Substitutions in an antibody Fv against a sterol carrier protein domain

The target is a sterol carrier protein domain-containing protein from Bacillaceae, and the sequence used may be just one domain of it. The site centres on a largely hydrophobic helix near the C-terminus and the strand and loop leading into it, flanked by an earlier helix and strand.

Target sequence: MNELAERFLEKFTLQGHIFSLIKHADIKVKFYCEQDTATIQIKNGQMSLLNDPEIICSEVKGDIQAIQQLFEGTETLRTLEKKGKLTITAPLRTTLLLESIFFLTKAHKNLAKVM

Starting Fv: VH: DVQLQESGPSLVKPSQTLSLTCSVTGDSIDNDYWSWIRKFPGNRLEYMGYVFGIFSEYYNPSLKSRISITRDTSKNQYYLDLNSVTTEDTATYYCANVDLEYWGQGTLVTVSA VL: DIVLTQSPATLSVTPGNSVSLSCRASQSIKSFLHWYQQKSHESPRLLIKAASQTMSGIPSRFSGSGSGTDFTLSINSVETEDFGMYFCQQDINLQLTFGGGTKLEIK

A model of the two together, with the target as the first chain:
């Protein structure tokens, strides 16, 4: 899990409107795949992995395929949730920010294919 | 200091469209998600909805086809349009960020013949 | 839809006494429950975020507790400026709803 999340964070490119939203965010999100987890902090305009998270209120749960699709940009958060492949438990603003991040991750991947 | 201020008519006739403006100062509307809330006589609060372009949106099901929330980044404003109003739409209307930390002062809109 | 039920609807109290306001959710909302105060002719004011996190500038006599479906706002030694409406609000997932409110009034 952590290796997959690290590669996502290394490739993630801040663009336009989403940069402004990330700059002002202060959230922690734990991603679950079975018993494996990765926690991403979004704070002060940066996204990073937390090595030793204690209490995380926001959660995204899914099987390994769904989490891989999300981080690799082959599918969006909203689509995976609608298909029942992911479960999100988070405050509204956190859910909206995550939707925006992963929508742009897929959009960026599609643009790179055309180039 | 983020500040929000509602503006628009205080009296609207039934069947017309209620149109309100929220002016945001002290920060860019690109830095958050923005919403509308109303409070009815009798102190019942209702979350009306938010919209954020092509990413995500929610309108309260009780308002679904009557409501539109739009924004204009160049003016740092966002807007509420509520179509086909009735006297039951009489309320104080608030703009706020989606975390409901920053609120406007509220504007009373009366729907009356 | 997640329904928040606040009780009592009205709470009469003599200043100096302590009170507890209840908010019950129709299904688990974990800790994503927030408390607001609204005085006459004012906008709502966020008091407590995420069930128990008191906002900056809120007097220490306010505290929140609970998780899952049962939540409490406590006011120790009520002061005259505390009278008004109190609302709970949840925002779990893509839903945002308010409780019906509790009116705190002088006895």
């Amino acid at each position: 899990m952590n290796e997959l999340a690290e590669r996502f964070l290394e490739k993630f490119t801040l663009q336009g409107h989403i940069f402004s939203l990330i700059k002002h965010a202060d959230i922690k999100v734990k991603f679950y795949c079975e018993q494996d987890t990765a926690t991403i902090q979004i704070k002060n305009g940066q996204m990073s992995l937390l090595n030793d998270p204690e209490i995380i209120c926001s959660e995204v749960k899914g099987d390994i395929q769904a989490i891989q699709q999300l981080f690799e940009g082959t599918e969006t958060l909203r689509t995976l949730e609608k298909k029942g492949k992911l479960t999100i438990t988070a405050p509204l603003r956190t859910t909206l920010l995550l939707e925006s991040i992963f929508f742009l991750t897929k959009a960026h991947k599609n643009l790179a294919k055309v180039m | 200091d983020v500040q929000l201020q509602e503006s628009g008519p205080s009296l609207v006739k039934p069947s017309q469209t209620l149109s309100l403006t929220c002016s945001v100062t002290g920060d860019s509307i690109d830095n958050d998600y923005w919403s509308w809330i109303r409070k009815f006589p009798g102190n019942r609060l209702e979350y009306m909805g938010y919209v954020f372009g092509i990413f995500s949106e929610y309108y309260n099901p009780s308002l679904k086809s009557r409501i539109s929330i739009t924004r204009d980044t160049s003016k740092n404003q966002y807007y509420l349009d509520l179509n086909s109003v009735t006297t039951e739409d009489t309320a104080t209307y608030y703009c706020a960020n989606v975390d409901l930390e920053y609120w406007g002062q509220g504007t009373l809109v009366t729907v009356s013949a | 839809d997640i329904v928040l039920t606040q009780s009592p609807a009205t709470l009469s109290v003599t200043p100096g006494n302590s009170v507890s306001l209840s908010c019950r959710a129709s299904q688990s909302i974990k800790s994503f429950l927030h408390w607001y105060q609204q005085k006459s002719h004012e906008s709502p004011r966020l008091l407590i975020k995420a069930a128990s996190q008191t906002m900056s500038g809120i007097p220490s006599r306010f505290s929140g507790s609970g998780s899952g479906t049962d939540f409490t706002l406590s006011i120790n030694s009520v002061e005259t400026e505390d009278f008004g409406m109190y609302f709970c609000q949840q925002d779990i997932n893509l839903q945002l709803t308010f409780g019906g409110g509790t009116k705190l009034e002088i006895k």

HC and LC mark the binder's heavy and light chains, and residues without a chain label belong to the target. Numbering is sequential along each chain. Nothing here is measured: the structures are computed, and each effect is judged from the predicted interface.

In the starting model, the heavy-chain loops cover the helix from L92 to L104, while the light chain lies along T89, A90 and P91. Each mutant is made from the current lead, the best design so far, and compared with it.

The first mutant combines HC S56K with LC D91L. HC S56, in CDR-H2, hydrogen-bonds to E99, while LC D91, in CDR-L3, rests against P91 and L92 and bonds to the L92 backbone. Predicted affinity is lower, and both substitutions are dropped. The lysine finds no steady partner, and the leucine keeps the packing without the hydrogen bonds. Nearby, LC N93 trades its backbone bond with A90 for one with I88. Disturbed pairing along this loop is a plausible cause, though either substitution could be responsible.

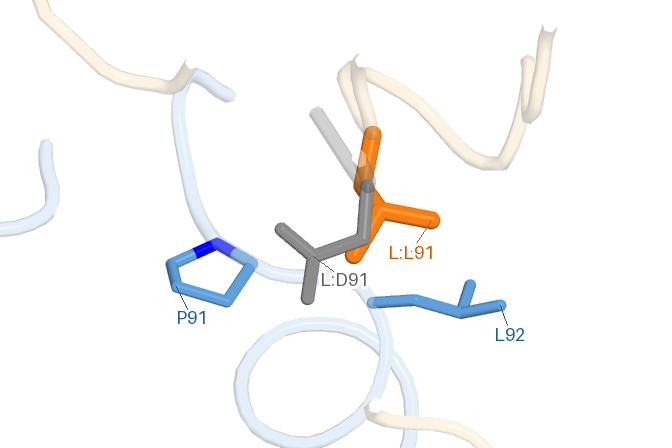
LC D91L beside P91 and L92, with the old side chain gray, the new one orange and target residues blue. Only one of the repeated predictions is pictured each time, with dashes for its possible hydrogen bonds; the text counts only contacts that most of the models share.

HC F55Y adds a hydroxyl to a CDR-H2 ring that lies against S100, F103 and L104. The prediction is essentially unchanged, so the starting design remains the current lead. Tyrosine keeps S100 and F103 but loses L104, suggesting that the hydroxyl offers no net benefit on this mostly nonpolar patch.

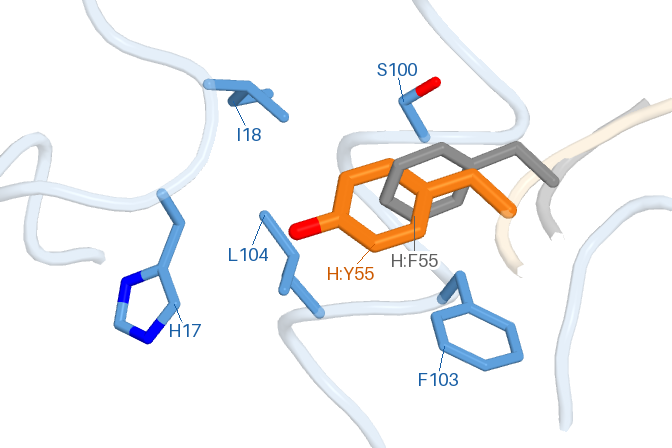
HC F55Y with S100, F103 and L104 of the target.

In the mutant pairing HC G53I with LC F32I, the original CDR-H2 glycine has no steady contact, and the CDR-L1 phenylalanine spans C57, T89, A90 and P91. The pair is predicted to bind better and becomes the current lead. HC I53 reaches H17, while LC I32 covers just A90 and P91. Added nonpolar contact on the heavy chain or a neater fit against the loop could explain the gain, but their shares cannot be separated.

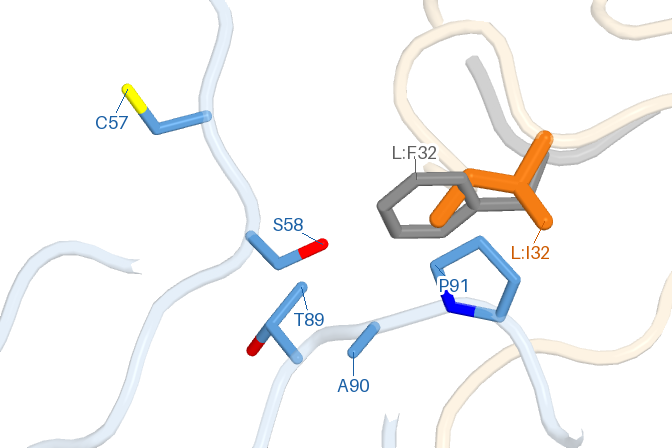
LC F32I near C57, T89, A90 and P91.

HC D30T/F55G alters a CDR-H1 aspartate that only grazes S20 and L21 and removes the ring now lying on E99, S100 and F103. The mutant comes out level in the prediction and is not kept. Threonine is as peripheral as aspartate, and glycine makes no steady contact. HC Y33 picks up L97 and HC I54 picks up S100, which may offset the missing ring.

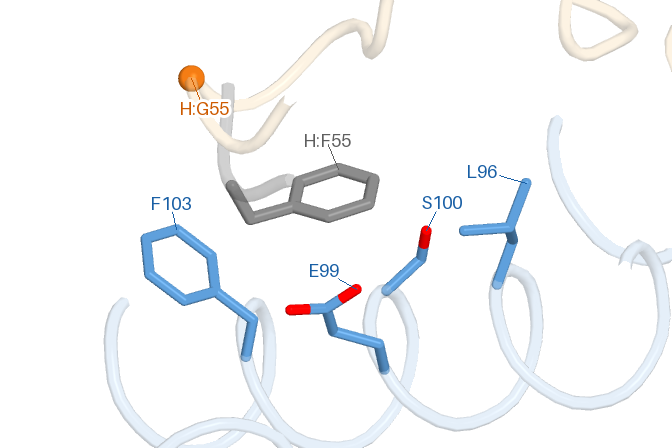
HC F55G with L96, E99, S100 and F103.

HC S56N with LC I92V replaces the serine bonded to E99 and shortens a CDR-L3 isoleucine resting on T89. Predicted affinity stays about the same, and the current lead stands. Valine still reaches T89, whereas asparagine loses the E99 bond. That bond therefore looks dispensable, which tentatively points to LC D91L as the cause of the first mutant's decline.

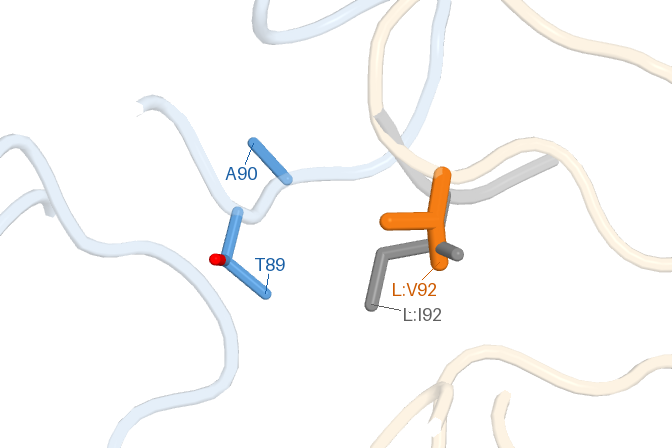
LC I92V next to T89 and A90.

LC I29V trims a CDR-L1 residue with no lasting target contact. It is predicted to bind about as well and is set aside. Valine likewise stays off the target. Across the interface, HC N31 loses its bond to S20 and HC I54 its contact with F103, shifts with no evident link to the substitution.

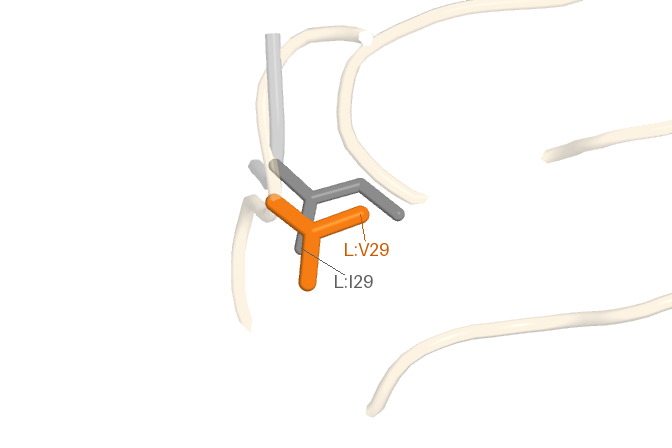
LC I29V, with no target residue close enough to be drawn.

HC Y50F takes the hydroxyl from a CDR-H2 tyrosine that hydrogen-bonds to R78 and sits against L92 and L96. The prediction hardly moves, and tyrosine stays. Phenylalanine retains only L96, so the R78 bond seems to contribute little, perhaps because water serves that arginine equally well.

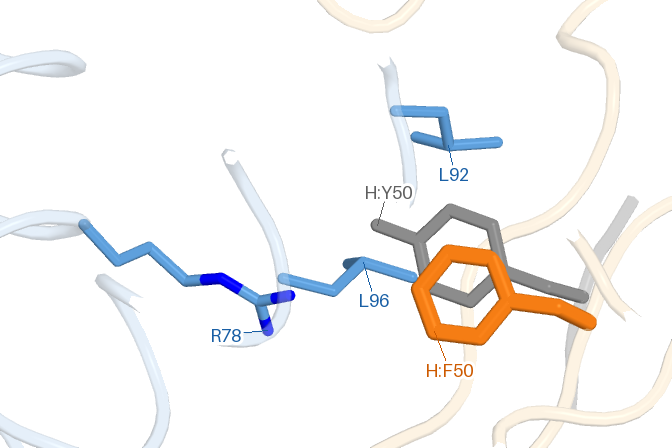
HC Y50F among R78, L92 and L96.

LC L94R puts a long, positively charged side chain in place of a CDR-L3 leucine touching T95. This mutant is predicted to bind more tightly and takes over as the current lead. Arginine keeps T95, lies along E81 and forms salt bridges with E81 and E99. Pairing with these acids, which leucine cannot do, probably outweighs any repulsion from nearby R78.

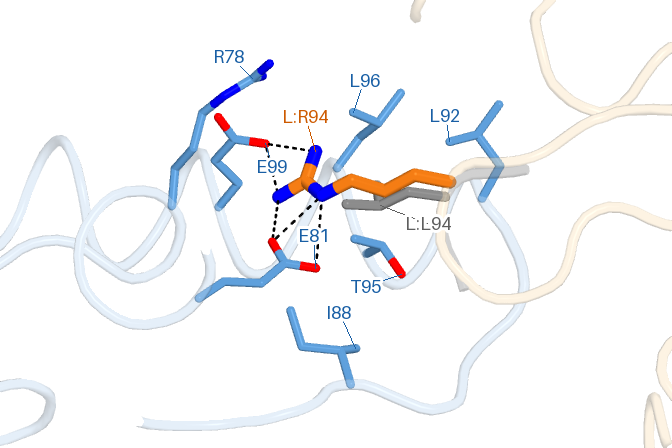
LC L94R with R78, E81, T95 and E99.

HC Y33I/D99Y changes residues on either side of R93. The CDR-H1 tyrosine lies against R93 and L96 and hydrogen-bonds to S100 and the backbone of L96 and L97, while the CDR-H3 aspartate forms a salt bridge with R93. The pair comes out behind in the prediction and is discarded. Isoleucine touches only L96, and the new tyrosine meets R93 without balancing its charge. Losing the ring, the salt bridge or both may be to blame.

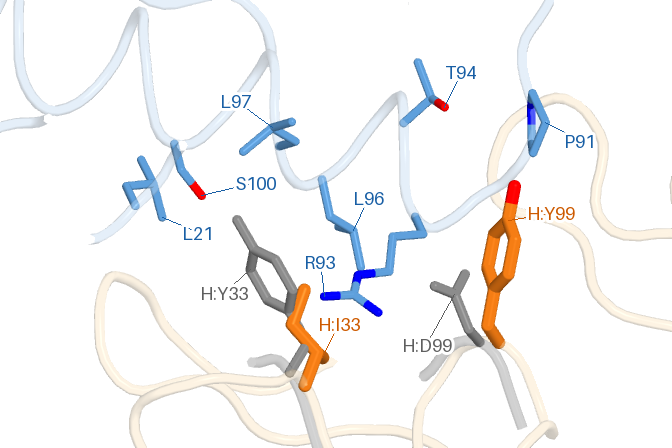
HC Y33I/D99Y around R93, L96, L97 and S100.

HC Y33F removes only the hydroxyl through which that CDR-H1 tyrosine bonds to L96, L97 and S100. Predicted affinity is similar, and the current lead is retained. The hydrogen bonds vanish, but phenylalanine still covers R93 and L96 and adds L21. Aromatic packing thus appears sufficient here, and those bonds alone are unlikely to explain the preceding result.

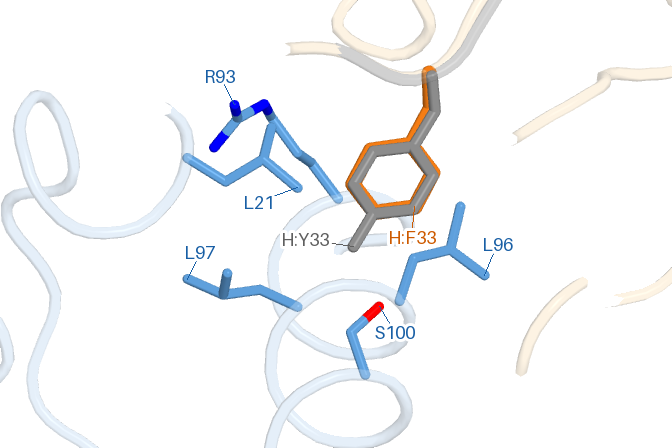
HC Y33F with L21, R93, L96, L97 and S100.

HC N31E is paired with LC I32N, replacing a CDR-H1 asparagine bonded to S20 and the isoleucine over A90 and P91. The mutant is predicted to bind more weakly, so neither is carried forward. Glutamate exchanges the S20 bond for a salt bridge to K23, while LC N32 scarcely reaches P91. Lost cover of the nonpolar loop is a likely cost, although this pair alone cannot establish it.

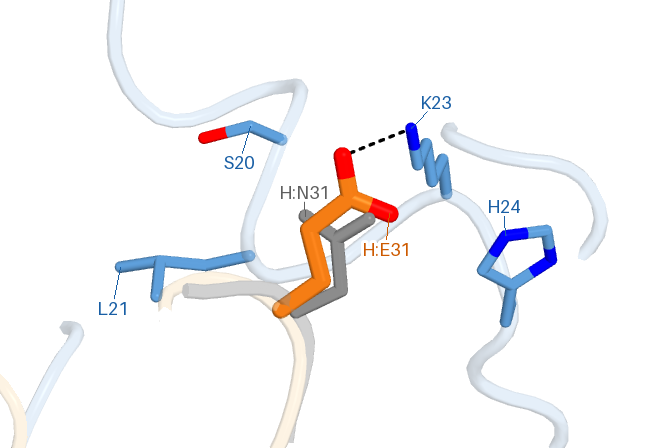
HC N31E near S20, L21, K23 and H24.

HC Y33F returns alongside LC K30S. The tyrosine bonds to the helix as before, and the CDR-L1 lysine pairs with E59 and leans on T89. Together they leave predicted binding much as it was and are not adopted. Phenylalanine again contacts L21, R93 and L96, while serine loses E59 and only brushes T89. The backbone bond from LC N93 to A90 also goes, but LC I32 gains T89, possibly compensating.

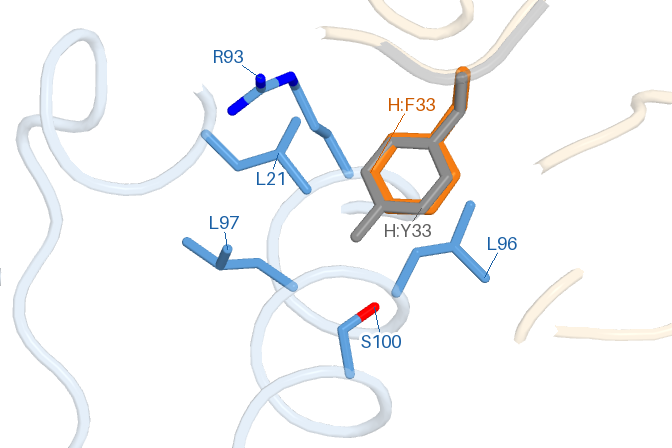
HC Y33F shown against L21, R93, L96 and S100.

LC I32N on its own makes the side chain covering A90 and P91 polar. Predicted affinity is lower, and isoleucine stays. Asparagine again makes only glancing contact with P91, and HC I54 loses L104. This substitution is enough to account for the decline seen with HC N31E, probably because alanine and proline side chains offer an amide no hydrogen-bond partner.

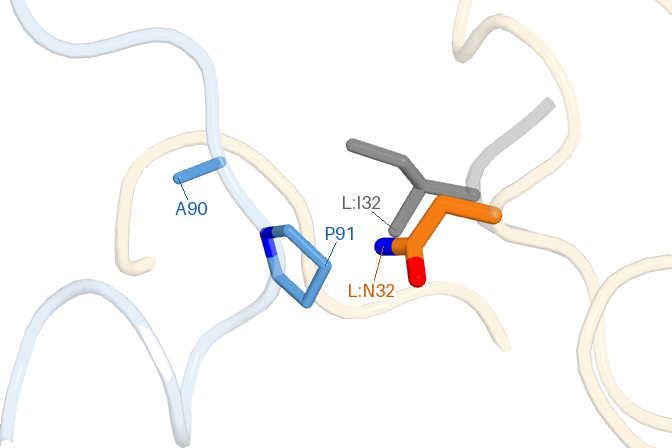
LC I32N beside A90 and P91.

Made singly, LC K30S removes the lysine that reaches E59 and T89. It comes out neither ahead nor behind in the prediction and is not kept. As in the paired mutant, the salt bridge and the bond between LC N93 and A90 disappear while LC I32 gains T89. The E59 pairing seems optional, as surface salt bridges often are.

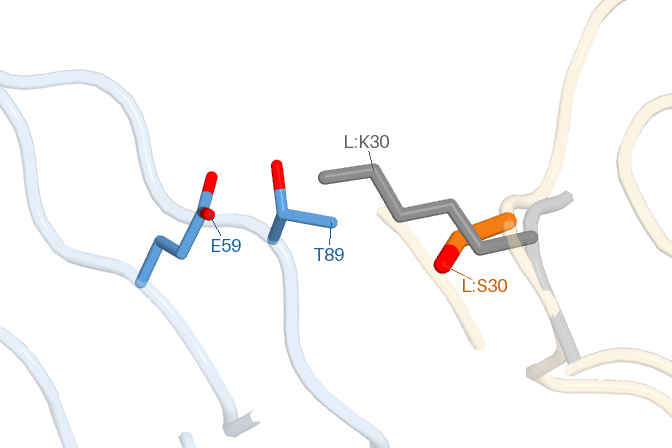
LC K30S with E59 and T89.

HC D32N neutralizes a CDR-H1 aspartate that forms a salt bridge with R93. There is no clear change in predicted affinity, and the current lead holds. Asparagine hardly meets R93, and HC Y33 also slips off that residue. HC D99 is still there to pair with the arginine, which may make this acid redundant.

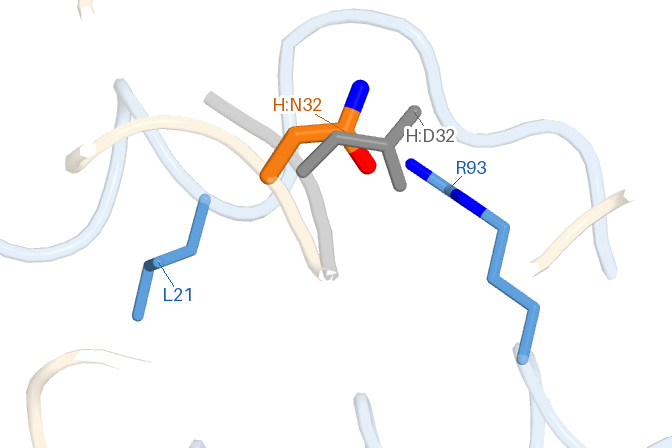
HC D32N near L21 and R93.

LC I92N places an amide where isoleucine rests on T89. The mutant is predicted to bind comparably and is left aside. Asparagine keeps T89 and adds a hydrogen bond to the A90 backbone, which may merely repay the cost of shedding water. Isoleucine, valine and asparagine all appear acceptable here.

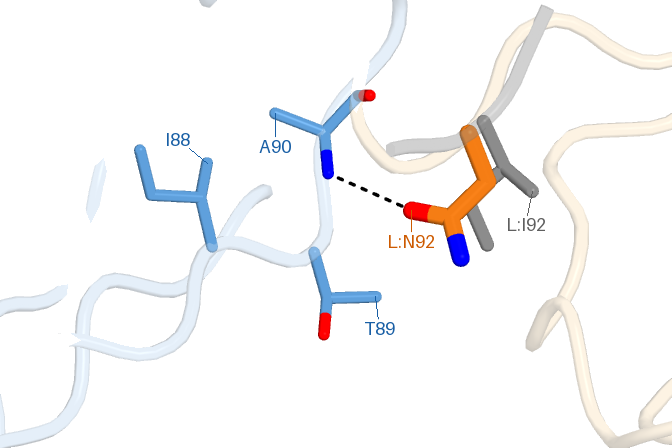
LC I92N alongside I88, T89 and A90.

HC E57T removes a charge from a CDR-H2 position with no steady target contact. Predicted binding is effectively the same, and glutamate is retained. Threonine does not engage the target either, consistent with a side chain outside the interface.

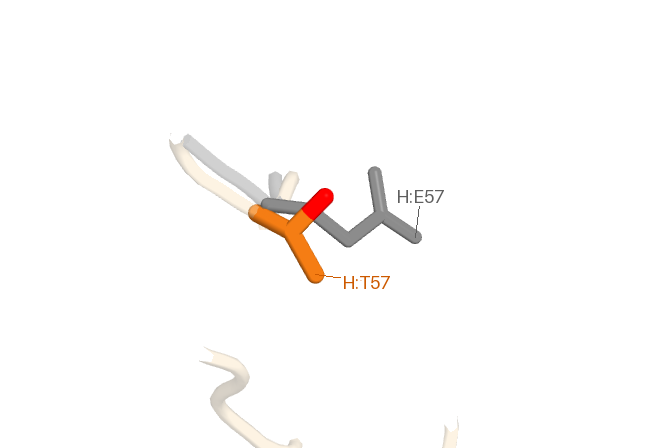
HC E57T, with no target residue near enough to show.

The best design overall carries HC G53I and LC F32I/L94R. It is predicted to bind far better than the starting Fv, and its interface is modelled with confidence.

Final Fv: VH: DVQLQESGPSLVKPSQTLSLTCSVTGDSIDNDYWSWIRKFPGNRLEYMGYVFIIFSEYYNPSLKSRISITRDTSKNQYYLDLNSVTTEDTATYYCANVDLEYWGQGTLVTVSA VL: DIVLTQSPATLSVTPGNSVSLSCRASQSIKSILHWYQQKSHESPRLLIKAASQTMSGIPSRFSGSGSGTDFTLSINSVETEDFGMYFCQQDINRQLTFGGGTKLEIK

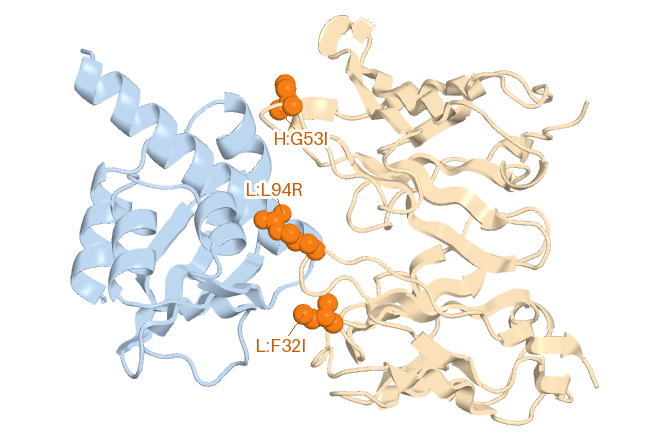
The whole final complex, with the target pale blue, the binder pale orange and side chains that differ from the start as orange spheres.

The predictions favor a binder that covers the nonpolar surface from A90 to L96 and answers the charges around it. The clearest evidence is for arginine at LC 94, reaching E81 and E99, and for a hydrophobic residue such as isoleucine at LC 32, over A90 and P91. HC I53 arrives together with LC I32 and has no steady contact in the final model, so its own value is uncertain.

At the centre, the models place HC Y50 and HC V98 on L92 and L96. They favor keeping an aromatic ring at HC 33, an acid at HC 99 facing R93, and aspartate at LC 91 against the L92 backbone, although these preferences rest on paired substitutions. The changes to avoid are asparagine at LC 32, HC Y33I/D99Y, and LC D91L combined with HC S56K. By contrast, the hydroxyls of HC Y33 and HC Y50, the ring of HC F55, and the charges of HC D32 and LC K30 can each be given up in the mutants tried with little change in predicted affinity.